The binder, an antibody Fv, covers a largely acidic loop and the neighbouring leucine-bearing helices of an HTH MerR-type domain-containing protein from Cyanophyceae. Nothing here is measured: both the structures and the outcomes are computed predictions.

Target: MAPQVIQANGHTLQELAWRLSTVRRKRVPIRTLRWWIEQLHMEPNEYGLYDDSDLALLISLVLFLKRCRSVAKFKTLLLQELETHAP

Starting design: VH: QVQLVQSGGGVVQPRRSLRLSCAASGFAFSSFNMHWVRQAPGKGLEWVAVISYDGGNKYYADSVKGRFTVSRDNSKNTLYLQMNSLRAEDTSVYYCARLNTSLLSVSPSKGSGATWGQGTLVTVSS VL: QPVLTQPPSASGSPGQRVTISCSGSSSGSGLLAVNWYQQLPGTAPKLLIYSNNQRPSGVPDRFSGSKSGTSASLAISGLQSEDEAVYYCAAPDRDNLSVVVFGGGTKLTVL

Numbering runs sequentially along each chain, not by an antibody scheme. Binder residues are marked VH or VL, and unmarked residues are the target's. Each trial is compared with the parent, the best design so far.

Trial 1. VH Phe32, in CDR-H1, rests against Pro44 and Asn45 in the target's loop. Does the VH Phe32Tyr variant hold the target more tightly?

Prediction: Seemingly not; its grip loosens. The tyrosine hydrogen-bonds to the backbone of Pro44, Asn45 and Glu46, but the salt bridge from VH Arg98 to Glu46 disappears. That charge pair may be worth more than the new bonds.

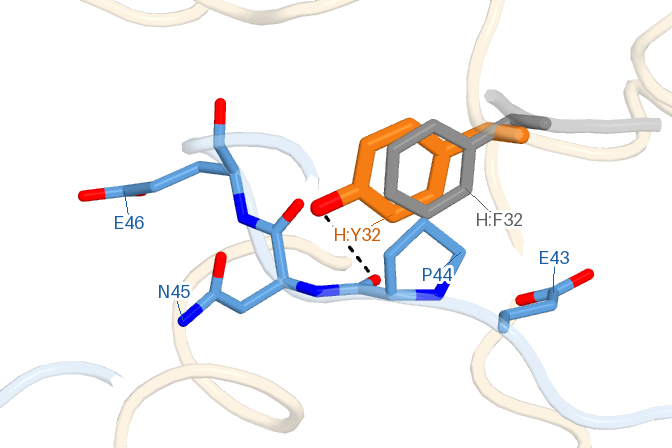
VH Phe32Tyr beside Glu43, Pro44, Asn45 and Glu46, with the old side chain gray, the new one orange and target residues blue. Throughout, dashed lines are the polar contacts of just the one model drawn; the text goes by what most predictions agree on, which may be fewer bonds.

Trial 2. VL Ser29, in CDR-L1, only grazes Glu83. Does VL Ser29Gly impair binding?

Prediction: No; binding is left intact. Glycine is just as marginal a contact, suggesting the hydroxyl contributes little. The parent stays.

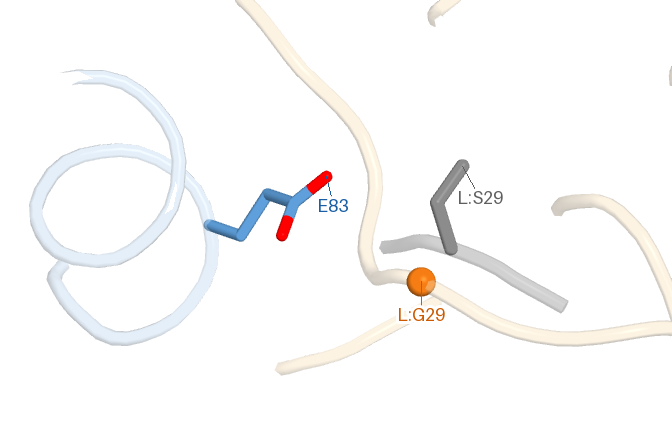
VL Ser29Gly near Glu83.

Trial 3. VH Asn33, in CDR-H1, has no lasting contact with the target. In which direction does VH Asn33Lys push binding?

Prediction: Upward. The longer side chain reaches His41 and hydrogen-bonds to it, and its positive charge probably suits nearby Glu43. This variant becomes the parent.

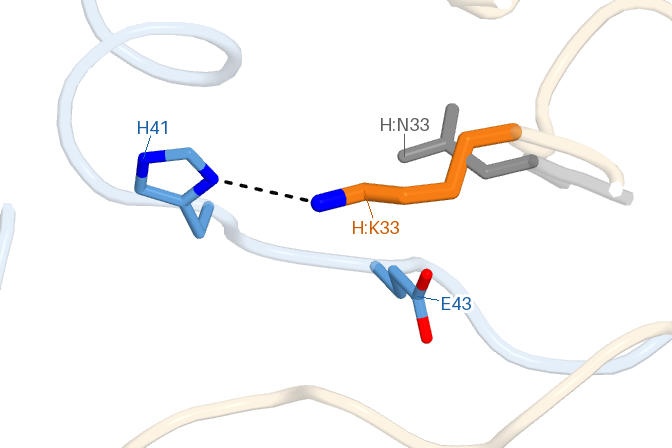
VH Asn33Lys with His41 and Glu43.

Trial 4. VH Phe27 (CDR-H1) lies against Glu46, VH Leu99 (CDR-H3) brushes Glu43, and VL Ser57 (CDR-L2) makes no stable contact. Is the variant with VH Phe27Lys, VH Leu99Arg and VL Ser57Ala a poorer binder than the parent?

Prediction: Yes, a poorer binder. Neither new positive charge forms a salt bridge, and VL Ala57 stays uninvolved. Glu46 loses the phenyl ring, its backbone hydrogen bond with VH Ala28 and its bridge to VH Arg98, which together plausibly explain the decline.

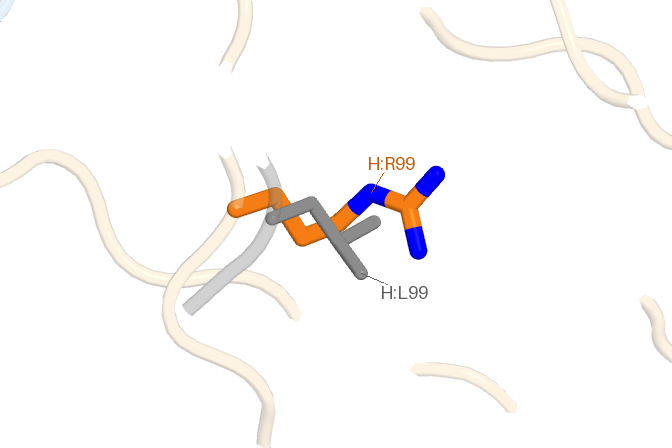
VH Leu99Arg, with no target residue close enough to draw.

Trial 5. VH Ser31 (CDR-H1) touches Pro44, VH Arg98 (CDR-H3) pairs with Glu46, and VL Ser98 (CDR-L3) skims His41. How do VH Ser31Thr, VH Arg98Leu and VL Ser98Arg rate together?

Prediction: Harmful, most likely. VH Thr31 only grazes the loop and VH Leu98 cannot pair with Glu46. VL Arg98 forms a salt bridge with Glu38, while VH Lys33 trades its His41 hydrogen bond for a bridge to Glu43. These gains apparently fail to offset the losses.

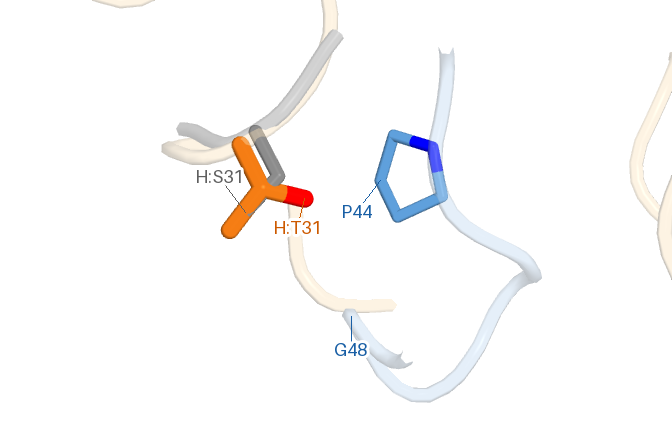
VH Ser31Thr near Pro44 and Gly48.

Trial 6. In CDR-H2, VH Ser52 brushes Glu38 and VH Gly56 has no regular partner; in CDR-H3, VH Leu104 sits against Leu57 and Leu82. Do VH Ser52Asn, VH Gly56Ser and VH Leu104Phe tighten the hold?

Prediction: Seemingly yes. The phenyl ring nestles among Leu40, Leu57, Lys75, Leu78 and Leu79, and neighbouring VH Ser105 gains a hydrogen bond to Asp54. The CDR-H2 contacts hardly alter. Fuller filling of a hydrophobic pocket is a plausible reason, though no change is isolated. All three carry forward.

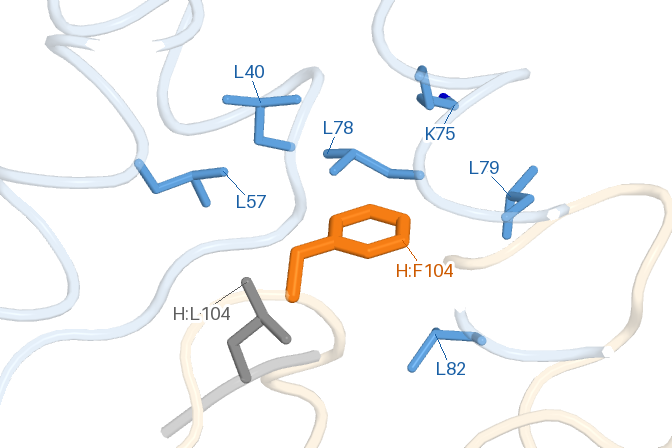
VH Leu104Phe among Leu40, Leu57, Lys75, Leu78, Leu79 and Leu82.

Trial 7. VH Tyr53 (CDR-H2) leans on Arg34, VH Phe104 fills the leucine pocket, and VH Ser105 touches Ser53 and Leu57 while bonding to Asp54. Do VH Tyr53Phe, VH Phe104Tyr and VH Ser105Ile impair binding?

Prediction: Yes, binding is impaired. VH Phe53 keeps Arg34, but VH Tyr104 no longer reaches Leu40, Lys75 or Leu79, and VH Ile105 comes away from the target. A hydroxyl may be unwelcome among the leucines yet useful beside Asp54.

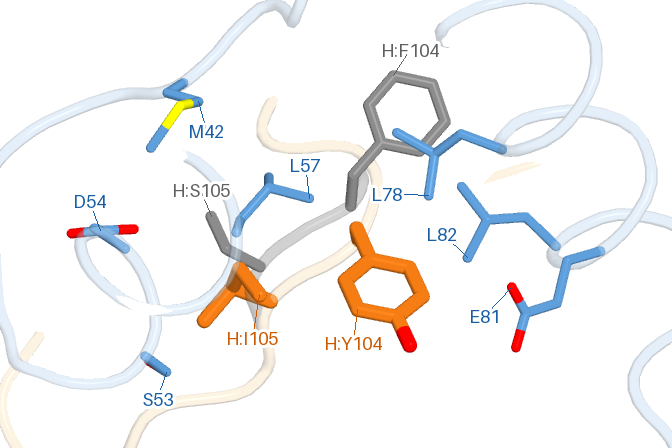
VH Phe104Tyr and VH Ser105Ile near Ser53, Asp54, Leu57, Leu78 and Leu82.

Trial 8. VH Asn52 grazes Glu38, VH Ser102 (CDR-H3) hydrogen-bonds to the Glu43 backbone, and VL Leu32 (CDR-L1) covers Leu79, Leu82 and Glu83. Which way do VH Asn52Thr, VH Ser102Thr and VL Leu32Gly push binding?

Prediction: Downward. VH Thr52 settles against Glu38, but VH Thr102 loses the backbone bond and VL Gly32 has no side chain to cover the leucines. Either loss could be responsible.

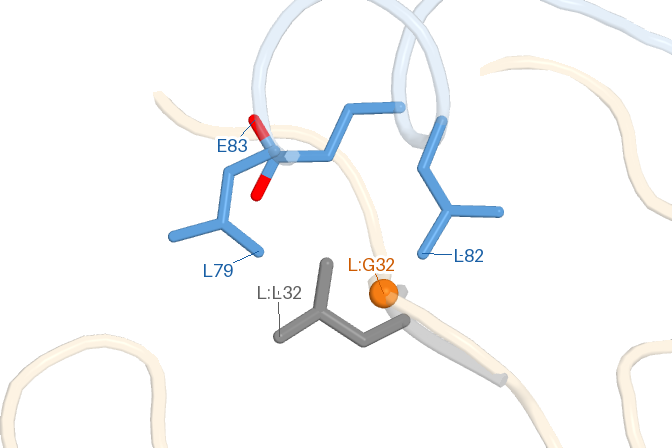
VL Leu32Gly beside Leu79, Leu82 and Glu83.

Trial 9. VH Ser107, in CDR-H3, hydrogen-bonds to Asp51. Is the VH Ser107Asp variant a poorer binder than the parent?

Prediction: Yes, it is poorer. Two negative charges now sit close together, and their repulsion probably disturbs the surrounding loop: VH Ser109 loses its own bond to Asp51, and VH Ser105 packs less closely.

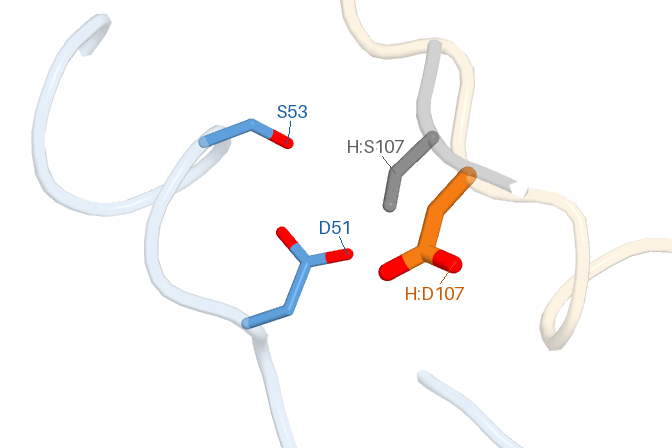
VH Ser107Asp next to Asp51 and Ser53.

Trial 10. VH Ser105 bonds to Asp54, VH Ala114 (CDR-H3) has no stable contact, and VL Ser98 skims His41. How do VH Ser105Thr, VH Ala114Val and VL Ser98Tyr rate as a set?

Prediction: Beneficial, most likely. VH Thr105 keeps the Asp54 bond, and VH Val114 remains uninvolved. VL Tyr98 lies against His41 and Glu38 and hydrogen-bonds to the latter. That pairing of ring and hydroxyl is the clearest gain, although the credit cannot be separated. All three enter the parent.

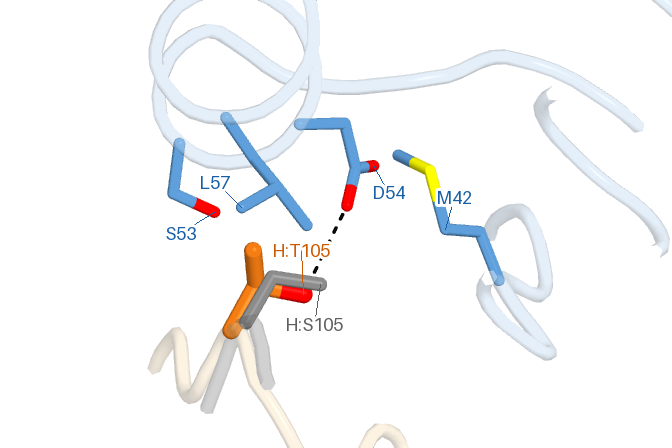
VH Ser105Thr with Met42, Ser53, Asp54 and Leu57.

Trial 11. VH Tyr53 rests on Arg34 and VH Phe104 occupies the pocket. VH Lys110 (CDR-H3) forms a salt bridge with Asp54, bonds to the Glu43 backbone and touches Pro44 and Asn45. Do VH Tyr53Asn, VH Phe104Ala and VH Lys110His strengthen the grip?

Prediction: Seemingly not; the grip loosens greatly, and the binder shifts on the target. VH Asn53 leaves Arg34, VH Ala104 vacates the pocket, and VH His110 manages only a hydrogen bond to Asp54. Removing a hydrophobic anchor and a charged one together probably explains the large drop.

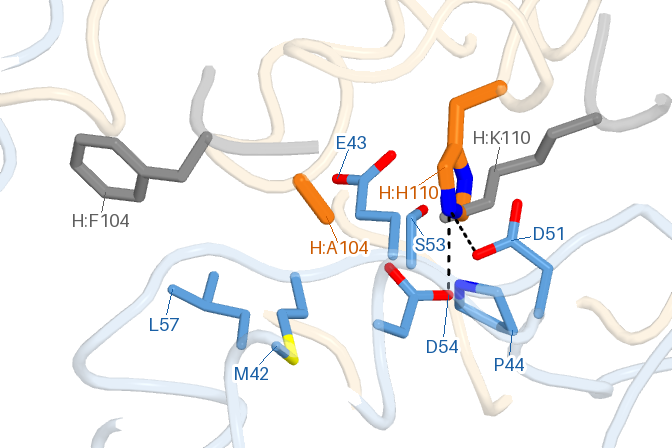
VH Lys110His and VH Phe104Ala near Met42, Glu43, Ser53, Asp54 and Leu57.

Trial 12. VH Lys33 lies against His41 and hydrogen-bonds to it. Does VH Lys33Asp impair binding?

Prediction: Yes, binding suffers. The aspartate gives up His41 and, despite a backbone hydrogen bond to Glu43, brings its negative charge close to that glutamate's. Repulsion is a likely contributor.

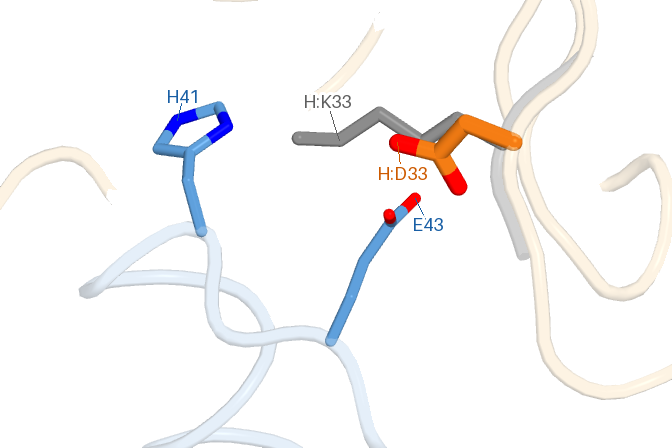
VH Lys33Asp with His41 and Glu43.

Trial 13. VL Leu32 contacts Leu79 and Leu82. In which direction does VL Leu32Val push binding?

Prediction: Nowhere; it stays about level. Valine loses Leu82 but keeps Leu79, so a smaller hydrophobic side chain appears sufficient. The parent keeps leucine.

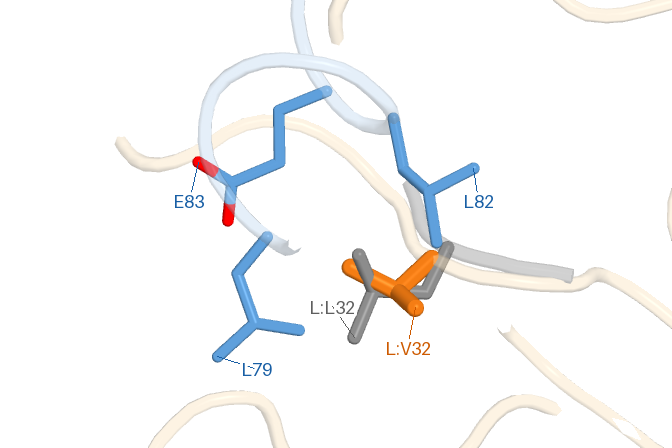
VL Leu32Val beside Leu79, Leu82 and Glu83.

Trial 14. VH Thr105 touches Ser53 and Leu57 and bonds to Asp54, VL Gly30 (CDR-L1) brushes Glu83, and VL Tyr98 bonds to Glu38. Do VH Thr105Ser, VL Gly30Ser and VL Tyr98Trp make a poorer binder?

Prediction: Yes, a poorer one, even though VL Ser30 gains a hydrogen bond to Glu83. VH Ser105 keeps Asp54 but loses Leu57, and VL Trp98 still packs but no longer bonds to Glu38. The threonine methyl, the tyrosine hydroxyl or both may matter.

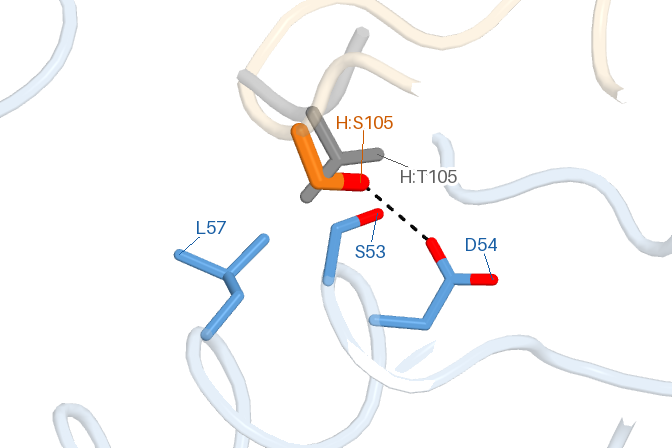
VH Thr105Ser with Ser53, Asp54 and Leu57.

Trial 15. VH Tyr53 meets Arg34, VH Thr105 bonds to Asp54, and VL Leu97 (CDR-L3) lies against His41, Lys75 and Leu79. How do VH Tyr53Asn, VH Thr105Ile and VL Leu97Arg rate together?

Prediction: Harmful, most likely. VH Asn53 loses touch with the target, VH Ile105 packs without the hydrogen bond, and VL Arg97 retains only His41. Arginine is presumably a poor match for hydrophobic Leu79 and positive Lys75, but any of the three could contribute.

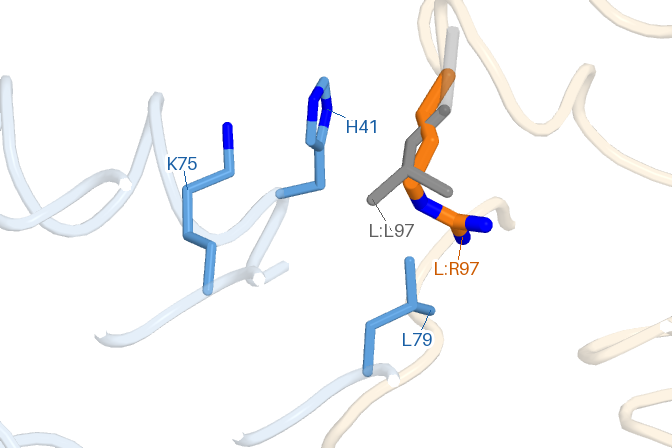
VL Leu97Arg near His41, Lys75 and Leu79.

Trial 16. VH Ser31 touches Pro44, while VH Ser109 (CDR-H3) and VL Leu31 (CDR-L1) just graze Asp51 and Leu82, respectively. Do VH Ser31Asn, VH Ser109Ile and VL Leu31Ile give a tighter hold?

Prediction: Seemingly not; the hold weakens. VH Asn31 keeps Pro44, VL Ile31 drifts from the target, and VH Ile109 presses against Asp51. Covering a carboxylate with a nonpolar group may be costly, but the contacts give no clear explanation.

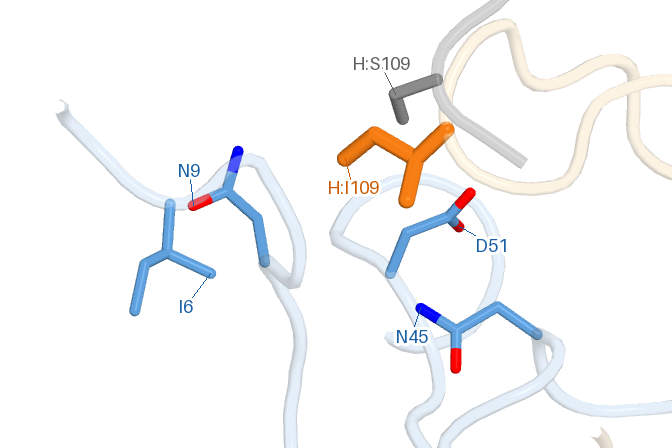
VH Ser109Ile with Ile6, Asn9, Asn45 and Asp51.

Trial 17. VH Lys33 bonds to His41, and VH Asn100 and VH Ser102, both in CDR-H3, brush Glu43. Do VH Lys33Ser, VH Asn100His and VH Ser102Gln impair binding?

Prediction: No; binding is left about intact. VH Ser33 makes a backbone hydrogen bond to Glu43, VH Gln102 has no steady partner, and VH His100 packs against His41 and Glu43. The histidine may make up for the missing lysine and for the loss of VH Thr105's bond to Asp54. The parent stays.

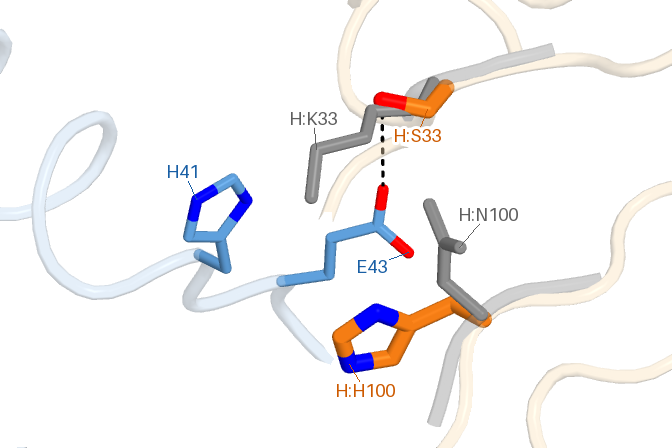
VH Asn100His and VH Lys33Ser beside His41 and Glu43.

The best design overall comes from trial 10. It carries VH Asn33Lys, VH Ser52Asn, VH Gly56Ser, VH Leu104Phe, VH Ser105Thr, VH Ala114Val and VL Ser98Tyr. It is predicted to bind far better than the starting design, with a confidently modelled interface.

Final design: VH: QVQLVQSGGGVVQPRRSLRLSCAASGFAFSSFKMHWVRQAPGKGLEWVAVINYDGSNKYYADSVKGRFTVSRDNSKNTLYLQMNSLRAEDTSVYYCARLNTSLFTVSPSKGSGVTWGQGTLVTVSS VL: QPVLTQPPSASGSPGQRVTISCSGSSSGSGLLAVNWYQQLPGTAPKLLIYSNNQRPSGVPDRFSGSKSGTSASLAISGLQSEDEAVYYCAAPDRDNLYVVVFGGGTKLTVL

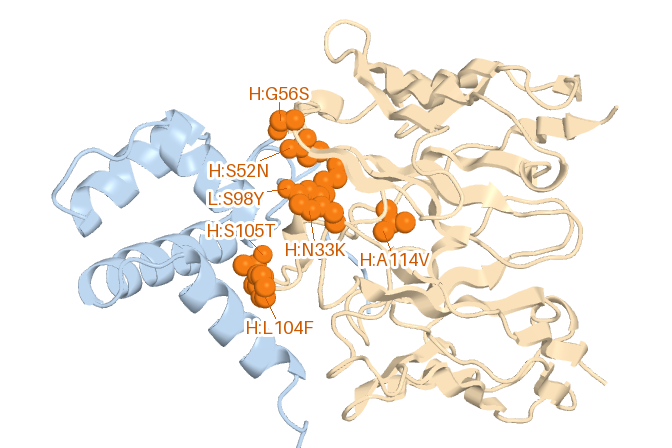
The whole final complex, with the target pale blue, the binder pale orange and side chains that differ from the start as orange spheres.

On the target's hydrophobic patch, the predictions favor a large nonpolar ring, VH Phe104, among Leu40, Leu57, Leu78, Leu79 and Leu82. VL Leu97 and a leucine or valine at VL 32 add cover over Leu79. Variants that empty this pocket or bring polar groups to the patch fare worse, though always alongside other changes.

On the acidic surface, they favor well-placed positive charges: VH Arg98 at Glu46, supported by VH Phe27 and VH Ala28, VH Lys110 at Asp54, and VL Arg94 at Glu83. They also favor hydrogen-bond donors, namely VH Ser107 at Asp51, VH Thr105 at Asp54, VL Tyr98 at Glu38 and VH Lys33 at His41, although the last appears replaceable when its neighbours change too. They disfavor aspartate facing Glu43 or Asp51, positive charges added without a partner, and new contacts gained at the expense of the Glu46 salt bridge.